Designing a minibinder against a Methanobrevibacter response regulator

The target is a response regulator from Methanobrevibacter, and the sequence used here may cover just one of its domains.

Target sequence: MNERILIVEDEAITALDLKYSLEELGYEIVDTVDTGQAAIDTAAEKTPDVVLMDIKLKGDMEGIEAAEVISEWHIPIIYLTANTDAATFEKSNIKGSYGFVSKPYDINKLDKTLKITINRARLEEKKLNDASGFTK

The starting design is a helical minibinder of 69 residues: MSIDELLEAAADKIRPLAIRDARREYRREGIDIDDLDEDEFEELVEEQIEKHEERFRQKPRLLRYLLAQ

Modelled complex:
């Protein structure tokens, strides 16, 4: 499995745990970052297949705002969210493919959501390329 | 190796994680722990280290992964 993930998580031990668990499933973790700005900068530099966003809403830059910026580049976002965050991110202006997984998460459900979301993003990109006259 | 031996071997890797998470936790409460005196800072970091050690006891494979980094 070669899918490339950027992890955005402000708790260091949770970021370590996510990286370990996802590498065990065969994903490549391009980086782990702990702020929305670092997420934007790293997504621009490393162009992951998906961003896994686990930012509490109490940060200096909310993960939702970072996700809105990153989604403009057609990089899909998956939120790891507590129930209290659901209404806030449903109001977000996320472009393209996205998903979310409730915390505490099941690693198998996260894996399935990652695959679905990445595949949807690939289909959307192919559709846009075909409509613009670019073909593989 | 026992879990206690692994935790001792990982101490130099656990401490930076614990400092990051202590800074995160207290900044959310409006406290910059870097402004505290040395004894207070170390007390808060030690509390965080204990939390991390308990998490590693619950998931020893994560501790082994940390050691391999």
């Amino acid at each position: 499995m070669n899918e490339r993930i950027l992890i955005v998580e402000d708790e260091a031990i949770t970021a370590l745990d996510l990286k370990y668990s996802l590498e065990e499933l065969g994903y490549e973790i391009v980086d782990t970052v702990d702020t929305g700005q670092a997420a934007i900068d790293t997504a621009a530099e490393k162009t992951p297949d998906v961003v896994l966003m686990d930012i509490k809403l109490k940060g200096d830059m909310e993960g939702i705002e970072a996700a809105e910026v990153i989604s403009e580049w057609h990089i899909p976002i998956i939120y790891l969210t507590a129930n209290t965050d659901a209404a806030t991110f449903e109001k977000s202006n996320i472009k393209g493919s996205y998903g979310f997984v409730s915390k505490p998460y099941d690693i198998n459900k996260l894996d399935k959501t990652l695959k679905i979301t990445i595949n949807r993003a690939r289909l959307e990109e192919k559709k846009l390329n075909d409509a613009s006259g670019f073909t593989k | 190796m026992s879990i206690d031996e692994l935790l001792e071997a990982a101490a130099d890797k656990i401490r930076p994680l614990a400092i990051r998470d202590a800074r995160r936790e207290y900044r959310r409460e409006g406290i910059d722990i870097d402004d505290l005196d040395e004894d207070e800072f170390e007390e808060l970091v030690e509390e965080q280290i204990e939390k991390h050690e308990e998490r590693f006891r619950q998931k020893p494979r994560l501790l082994r992964y940390l050691l391999a980094q």

The site centers on a target helix that displays Ala12, Ile13, Leu16 and Tyr20 among polar residues such as Thr14, Asp17 and Glu23. Beside it lie two loops, one carrying Asp10 and Glu11, the other Lys56, Leu57 and Lys58. None of these binders has been made or assayed, so every structure and outcome is a prediction. Each mutant is built on the current lead and compared with it, beginning with the starting design.

1. R20Q/F56Y/L62F ranks far worse, and no reliable binding pose emerges. In the starting design, binder Phe56 and Leu62 both lie against target Leu16, while Arg20 in the binder's first helix pairs with target Asp34. Larger side chains may crowd the patch around Leu16, but the three mutations cannot be judged separately.

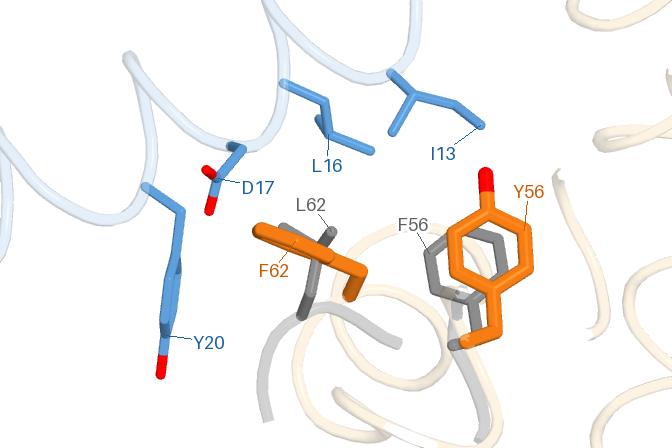
F56Y and L62F beside target Ile13, Leu16, Asp17 and Tyr20, with old side chains in gray, new ones in orange and target residues in blue. Dashes in these pictures mark polar contacts in a single prediction; some don't hold up in repeat predictions, and the text doesn't count them.

2. R20L is predicted to boost binding and becomes the current lead. Leucine gives up the salt bridge to target Asp34 but still rests on target Ala12. A nonpolar side chain probably suits alanine's methyl group well enough to outweigh the lost charge pair.

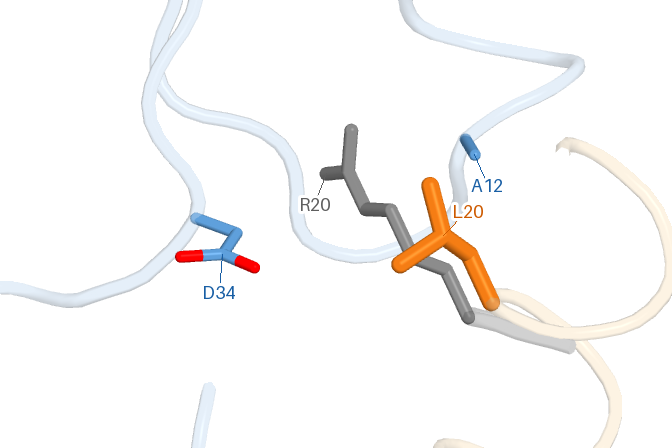
R20L with target Ala12 and Asp34.

3. Y65F makes a poorer predicted binder. In the binder's third helix, phenylalanine still covers target Leu16 and Tyr20 and adds Lys19, but it has no hydroxyl to hydrogen-bond with target Glu23. That loss is a likely cause, although binder Arg24 also loses its salt bridge to target Asp10.

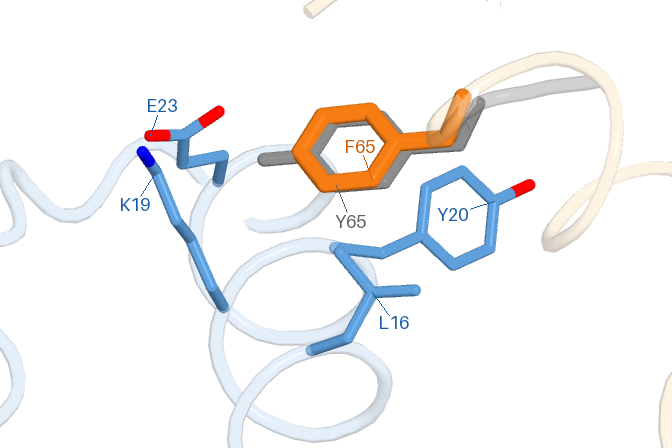
Y65F with target Leu16, Lys19, Tyr20 and Glu23.

4. With Y65W, predicted binding is far weaker, and the model cannot place the binder with confidence. Tryptophan is aromatic and can donate a hydrogen bond, but its larger ring system may not fit where tyrosine spans target Leu16, Tyr20 and Glu23.

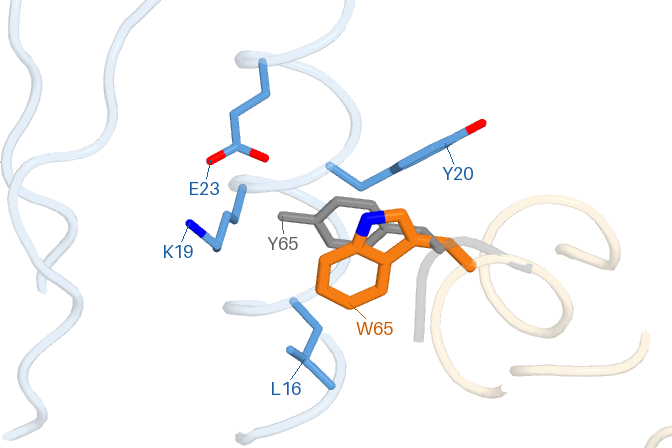
Y65W with target Leu16, Lys19, Tyr20 and Glu23.

5. R28N/R55H/Y65M is predicted to destabilize the complex greatly. Binder Arg28, which in the current lead reaches target Asp10 and the Leu57 backbone, becomes an asparagine with no lasting contact. Binder His55 trades a salt bridge with target Asp17 for a hydrogen bond, and Met65 lacks tyrosine's contacts with target Leu16 and Glu23. The damage could come from any of the three.

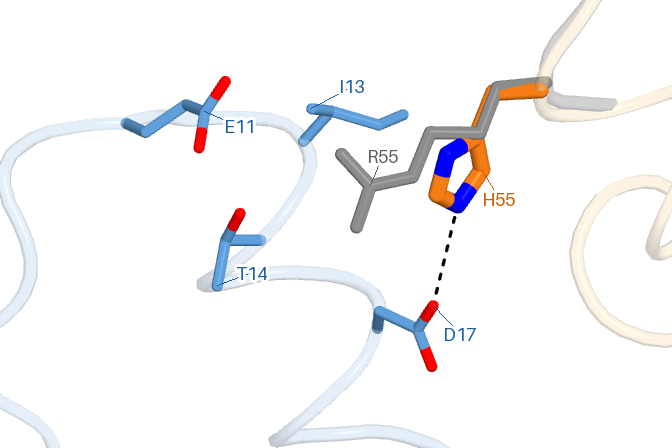
R55H with target Glu11, Ile13, Thr14 and Asp17.

6. R24A leaves predicted binding about the same, so the lead stands. Arginine in the first helix lies along target Asp10 and Glu11 and forms a salt bridge with Asp10, which alanine only grazes. The charge pair seems to be worth little, as is common where water competes for the charges.

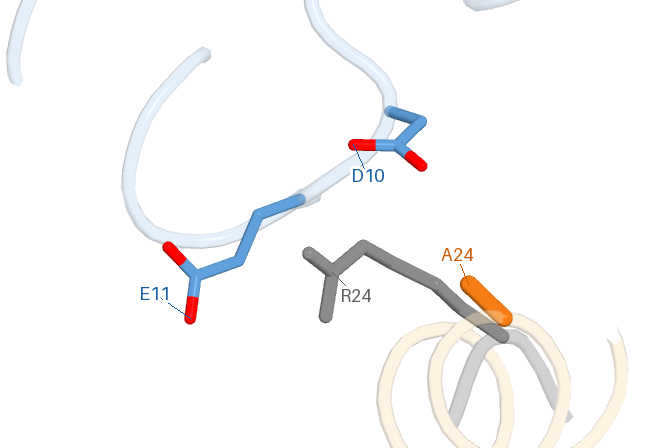
R24A with target Asp10 and Glu11.

7. H52Q ranks far worse. Glutamine in the second helix still touches target Ile13, as histidine does, while binder Arg24 loses its salt bridge to target Asp10. Since that bridge was dispensable in R24A, the contacts do not explain the drop. Perhaps the flat ring fits Ile13 better than a flexible amide does.

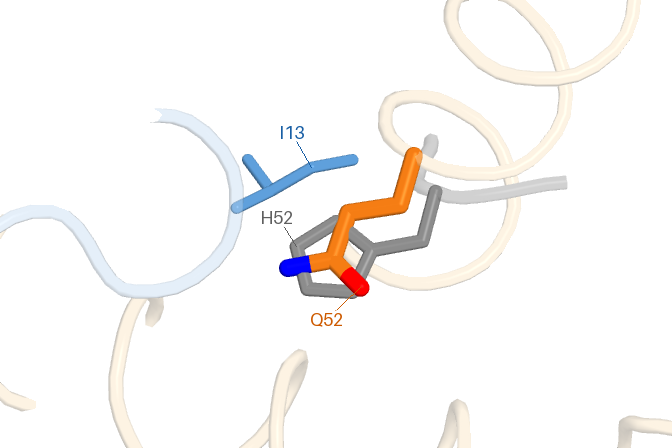
H52Q with target Ile13.

8. L6E/R28Y/L36V is a better predicted binder and takes over as the current lead, with R20L retained. Binder Tyr28 replaces arginine's salt bridge to target Asp10 with a hydrogen bond, bonds to the backbone of target Lys56 and Leu57, and lies against Leu57 and Lys58. Binder Arg27 now pairs with Asp10. Positions 6 and 36 have no regular target contact before or after, making Tyr28 the most visible explanation, though it is not tested alone.

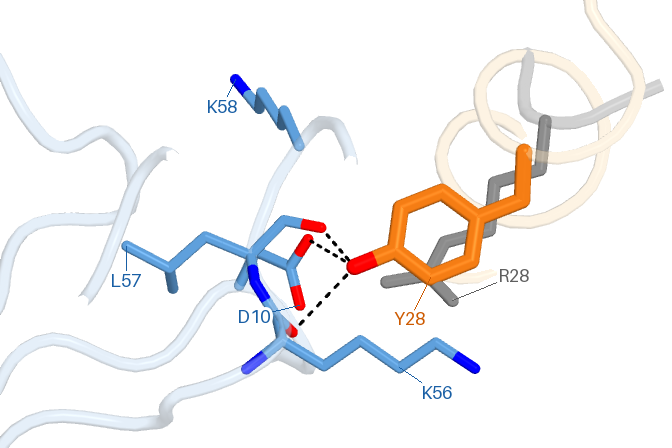
R28Y with target Asp10, Lys56, Leu57 and Lys58.

9. L20M/R24Y/R61E is predicted to diminish binding, and is set aside. Binder Met20 and Glu61 keep their respective contacts with target Ala12 and Tyr20. Binder Tyr24 reaches target Lys56 but cannot form a salt bridge with Asp10. Its ring may disturb neighboring Tyr28, which loses its hold on target Asp10 and Leu57.

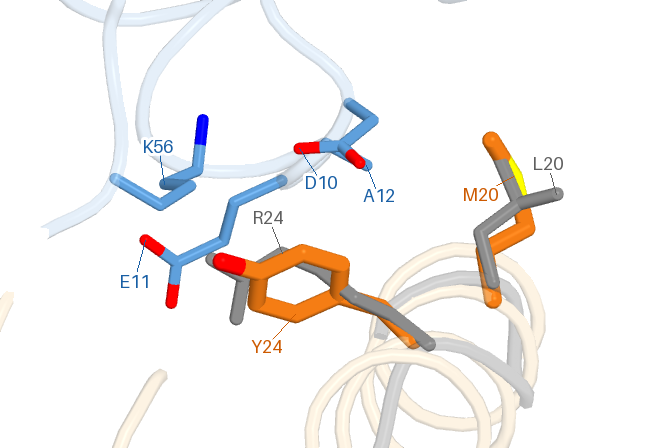
R24Y and L20M with target Asp10, Glu11, Ala12 and Lys56.

10. E53K gives much weaker predicted binding. Neither side chain at this second-helix position makes a persistent target contact, yet binder Asp21 and Arg55 lose hydrogen bonds to the target's Ile13 backbone and Thr14, respectively. The charge reversal may upset the binder's own helices, an indirect effect that the contacts cannot confirm.

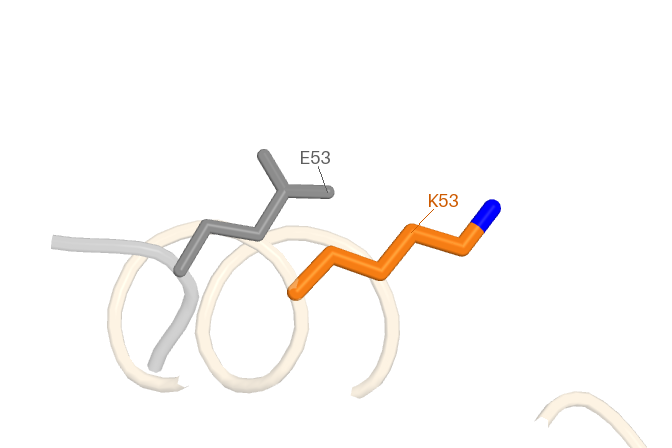
E53K, with no target residue close enough to draw.

11. R55H, this time alone, ranks about level with the current lead and is not kept. Histidine in the second helix stays against target Ile13 and hydrogen-bonds to Asp17, without arginine's salt bridge or its bond to Thr14. A neutral polar partner for Asp17 appears sufficient. This hints that the other mutations drove the loss in mutant 5, though that had a different parent.

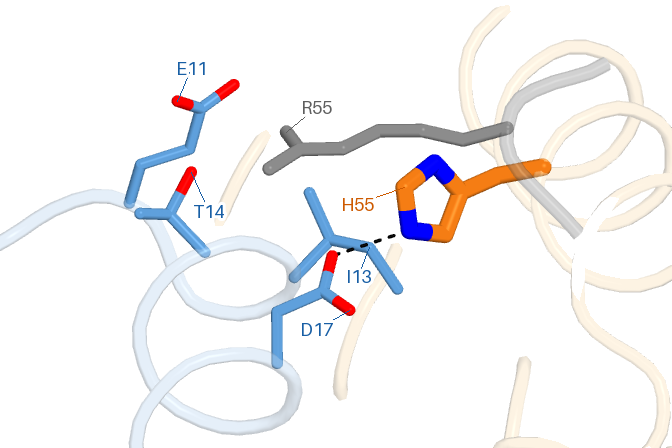
R55H with target Glu11, Ile13, Thr14 and Asp17.

12. For I19E/R24M/Y28K, predicted binding is essentially unchanged. Binder position 19 remains off the interface, and Met24 touches target Asp10 and Asp34. Binder Lys28 abandons the target's Lys56 to Lys58 loop but forms a salt bridge with Asp10, possibly replacing those lost from binder positions 24 and 27. The lead stays as it is.

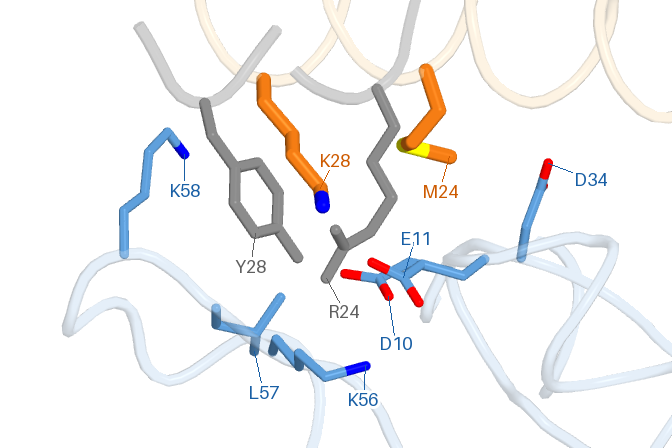
Y28K and R24M with target Asp10, Glu11, Asp34 and the Lys56 to Lys58 loop.

13. L66K is predicted to destabilize the complex severely, leaving no trustworthy pose. Leucine in the third helix sits against target Leu16. Lysine would bring a charge onto that greasy patch, where shedding its surrounding water is probably too costly.

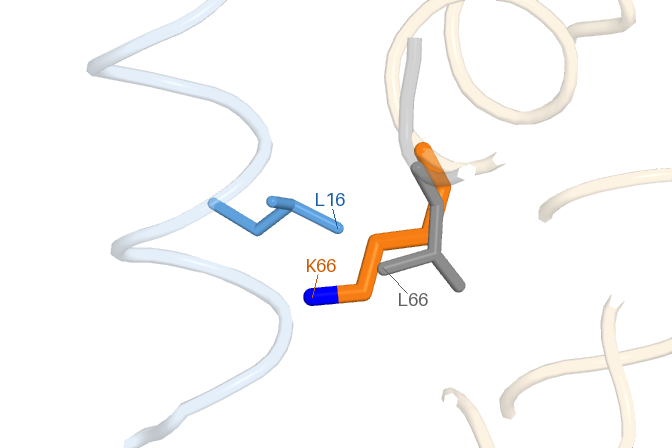
L66K laid onto the earlier design's pose, with target Leu16.

14. Y28K/F56L/R61E ranks about the same and is not adopted. Binder Lys28 makes no sustained target contact, Leu56 lacks phenylalanine's reach to target Ile13 and Leu16, and Glu61 still touches target Tyr20. The contacts do not account for such tolerance, but it suggests that neither Tyr28 nor Phe56 is indispensable.

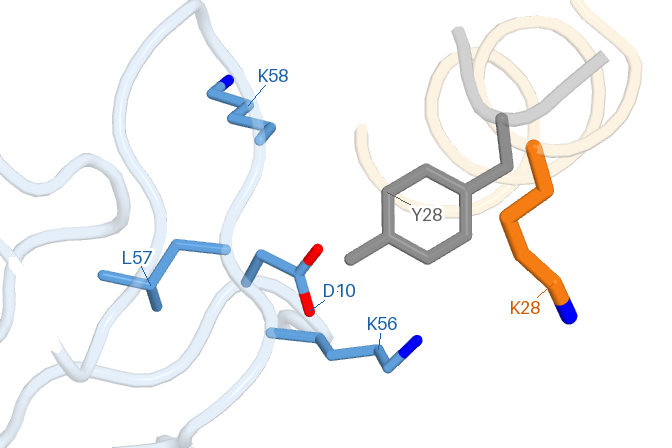
Y28K with target Asp10, Lys56, Leu57 and Lys58.

15. L20I has little effect on predicted binding, so leucine stays. Isoleucine meets target Ala12 just as leucine does, suggesting that nonpolar character matters more here than the position of the branch.

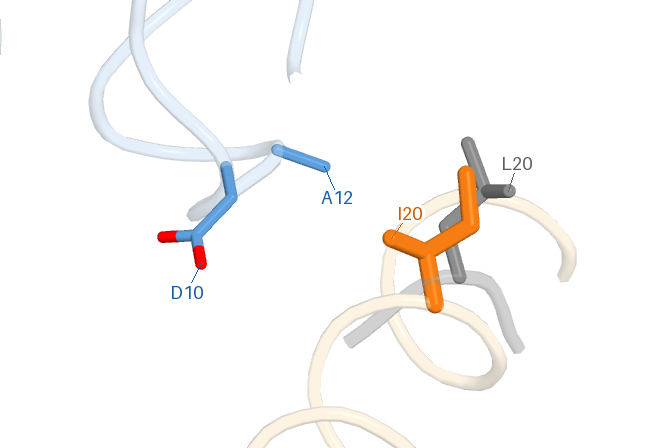
L20I with target Asp10 and Ala12.

16. R55A ranks worse. Alanine loses all of arginine's contacts with target Ile13, Thr14 and Asp17, and binder Leu20 slips off target Ala12. Taken with R55H, this suggests that the position needs a side chain able to cover Ile13 and bond to Asp17.

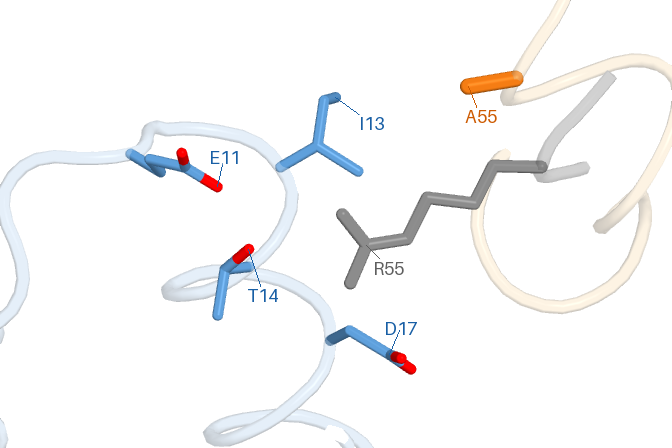
R55A with target Glu11, Ile13, Thr14 and Asp17.

17. L17F/K59E/Y65L is a far poorer predicted binder, with no dependable pose. Binder Leu17, which rests on target Ala12, gains bulk. Binder Lys59, a loop residue paired with target Asp17, takes on a charge that should repel it, and Leu65 cannot hydrogen-bond to target Glu23. Any of these could be responsible.

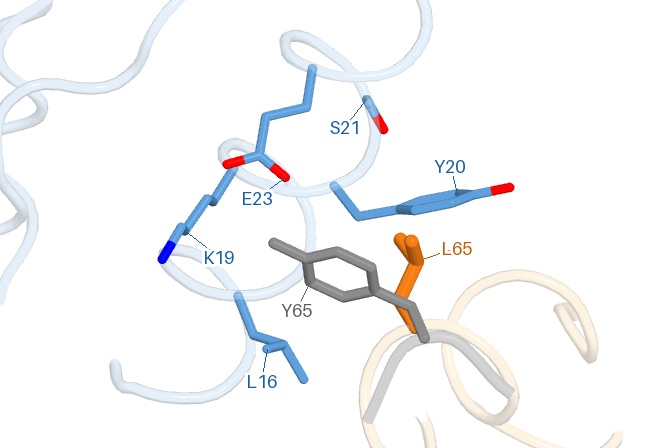
Y65L laid onto the earlier design's pose, with target Leu16, Lys19, Tyr20, Ser21 and Glu23.

The best design overall is mutant 8, which carries L6E/R20L/R28Y/L36V. It ranks far better than the starting design, and its interface is predicted with confidence.

Final sequence: MSIDEELEAAADKIRPLAILDARREYRYEGIDIDDVDEDEFEELVEEQIEKHEERFRQKPRLLRYLLAQ

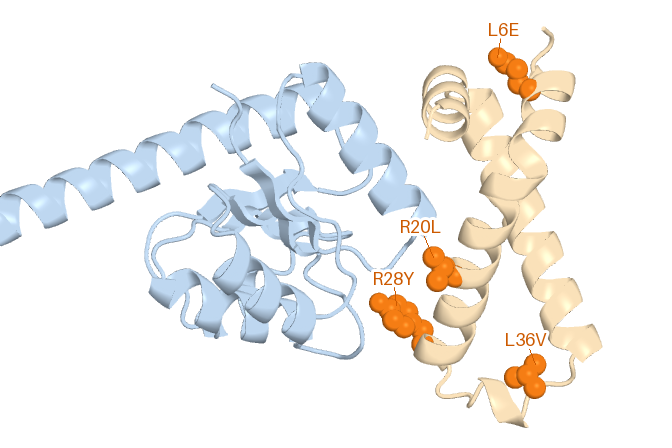
The whole final complex, with the target in pale blue, the binder in pale orange and side chains that differ from the start as orange spheres.

The predictions favor a binder that covers the nonpolar face of the target helix and answers the acids along its edge. Binder Leu62, Tyr65 and Leu66 gather around target Leu16, with tyrosine preferred at 65, probably because it also reaches target Glu23. Histidine is favored over glutamine at binder position 52, against target Ile13, and leucine or isoleucine suits position 20, over target Ala12. Target Asp17 is well served by arginine or histidine at binder position 55, alongside Lys59. Binder Asp21, never varied, bonds to the backbone of target Ala12 and Ile13.

There is more freedom near the target's loops, where binder position 24 tolerates alanine, and Tyr28 makes many contacts yet gives way to lysine in two combinations at little predicted cost. The changes to avoid in the binder are lysine at 66, replacing Tyr65, trimming position 55 to alanine, and turning Glu53 into lysine, even though that residue makes no steady contact with the target.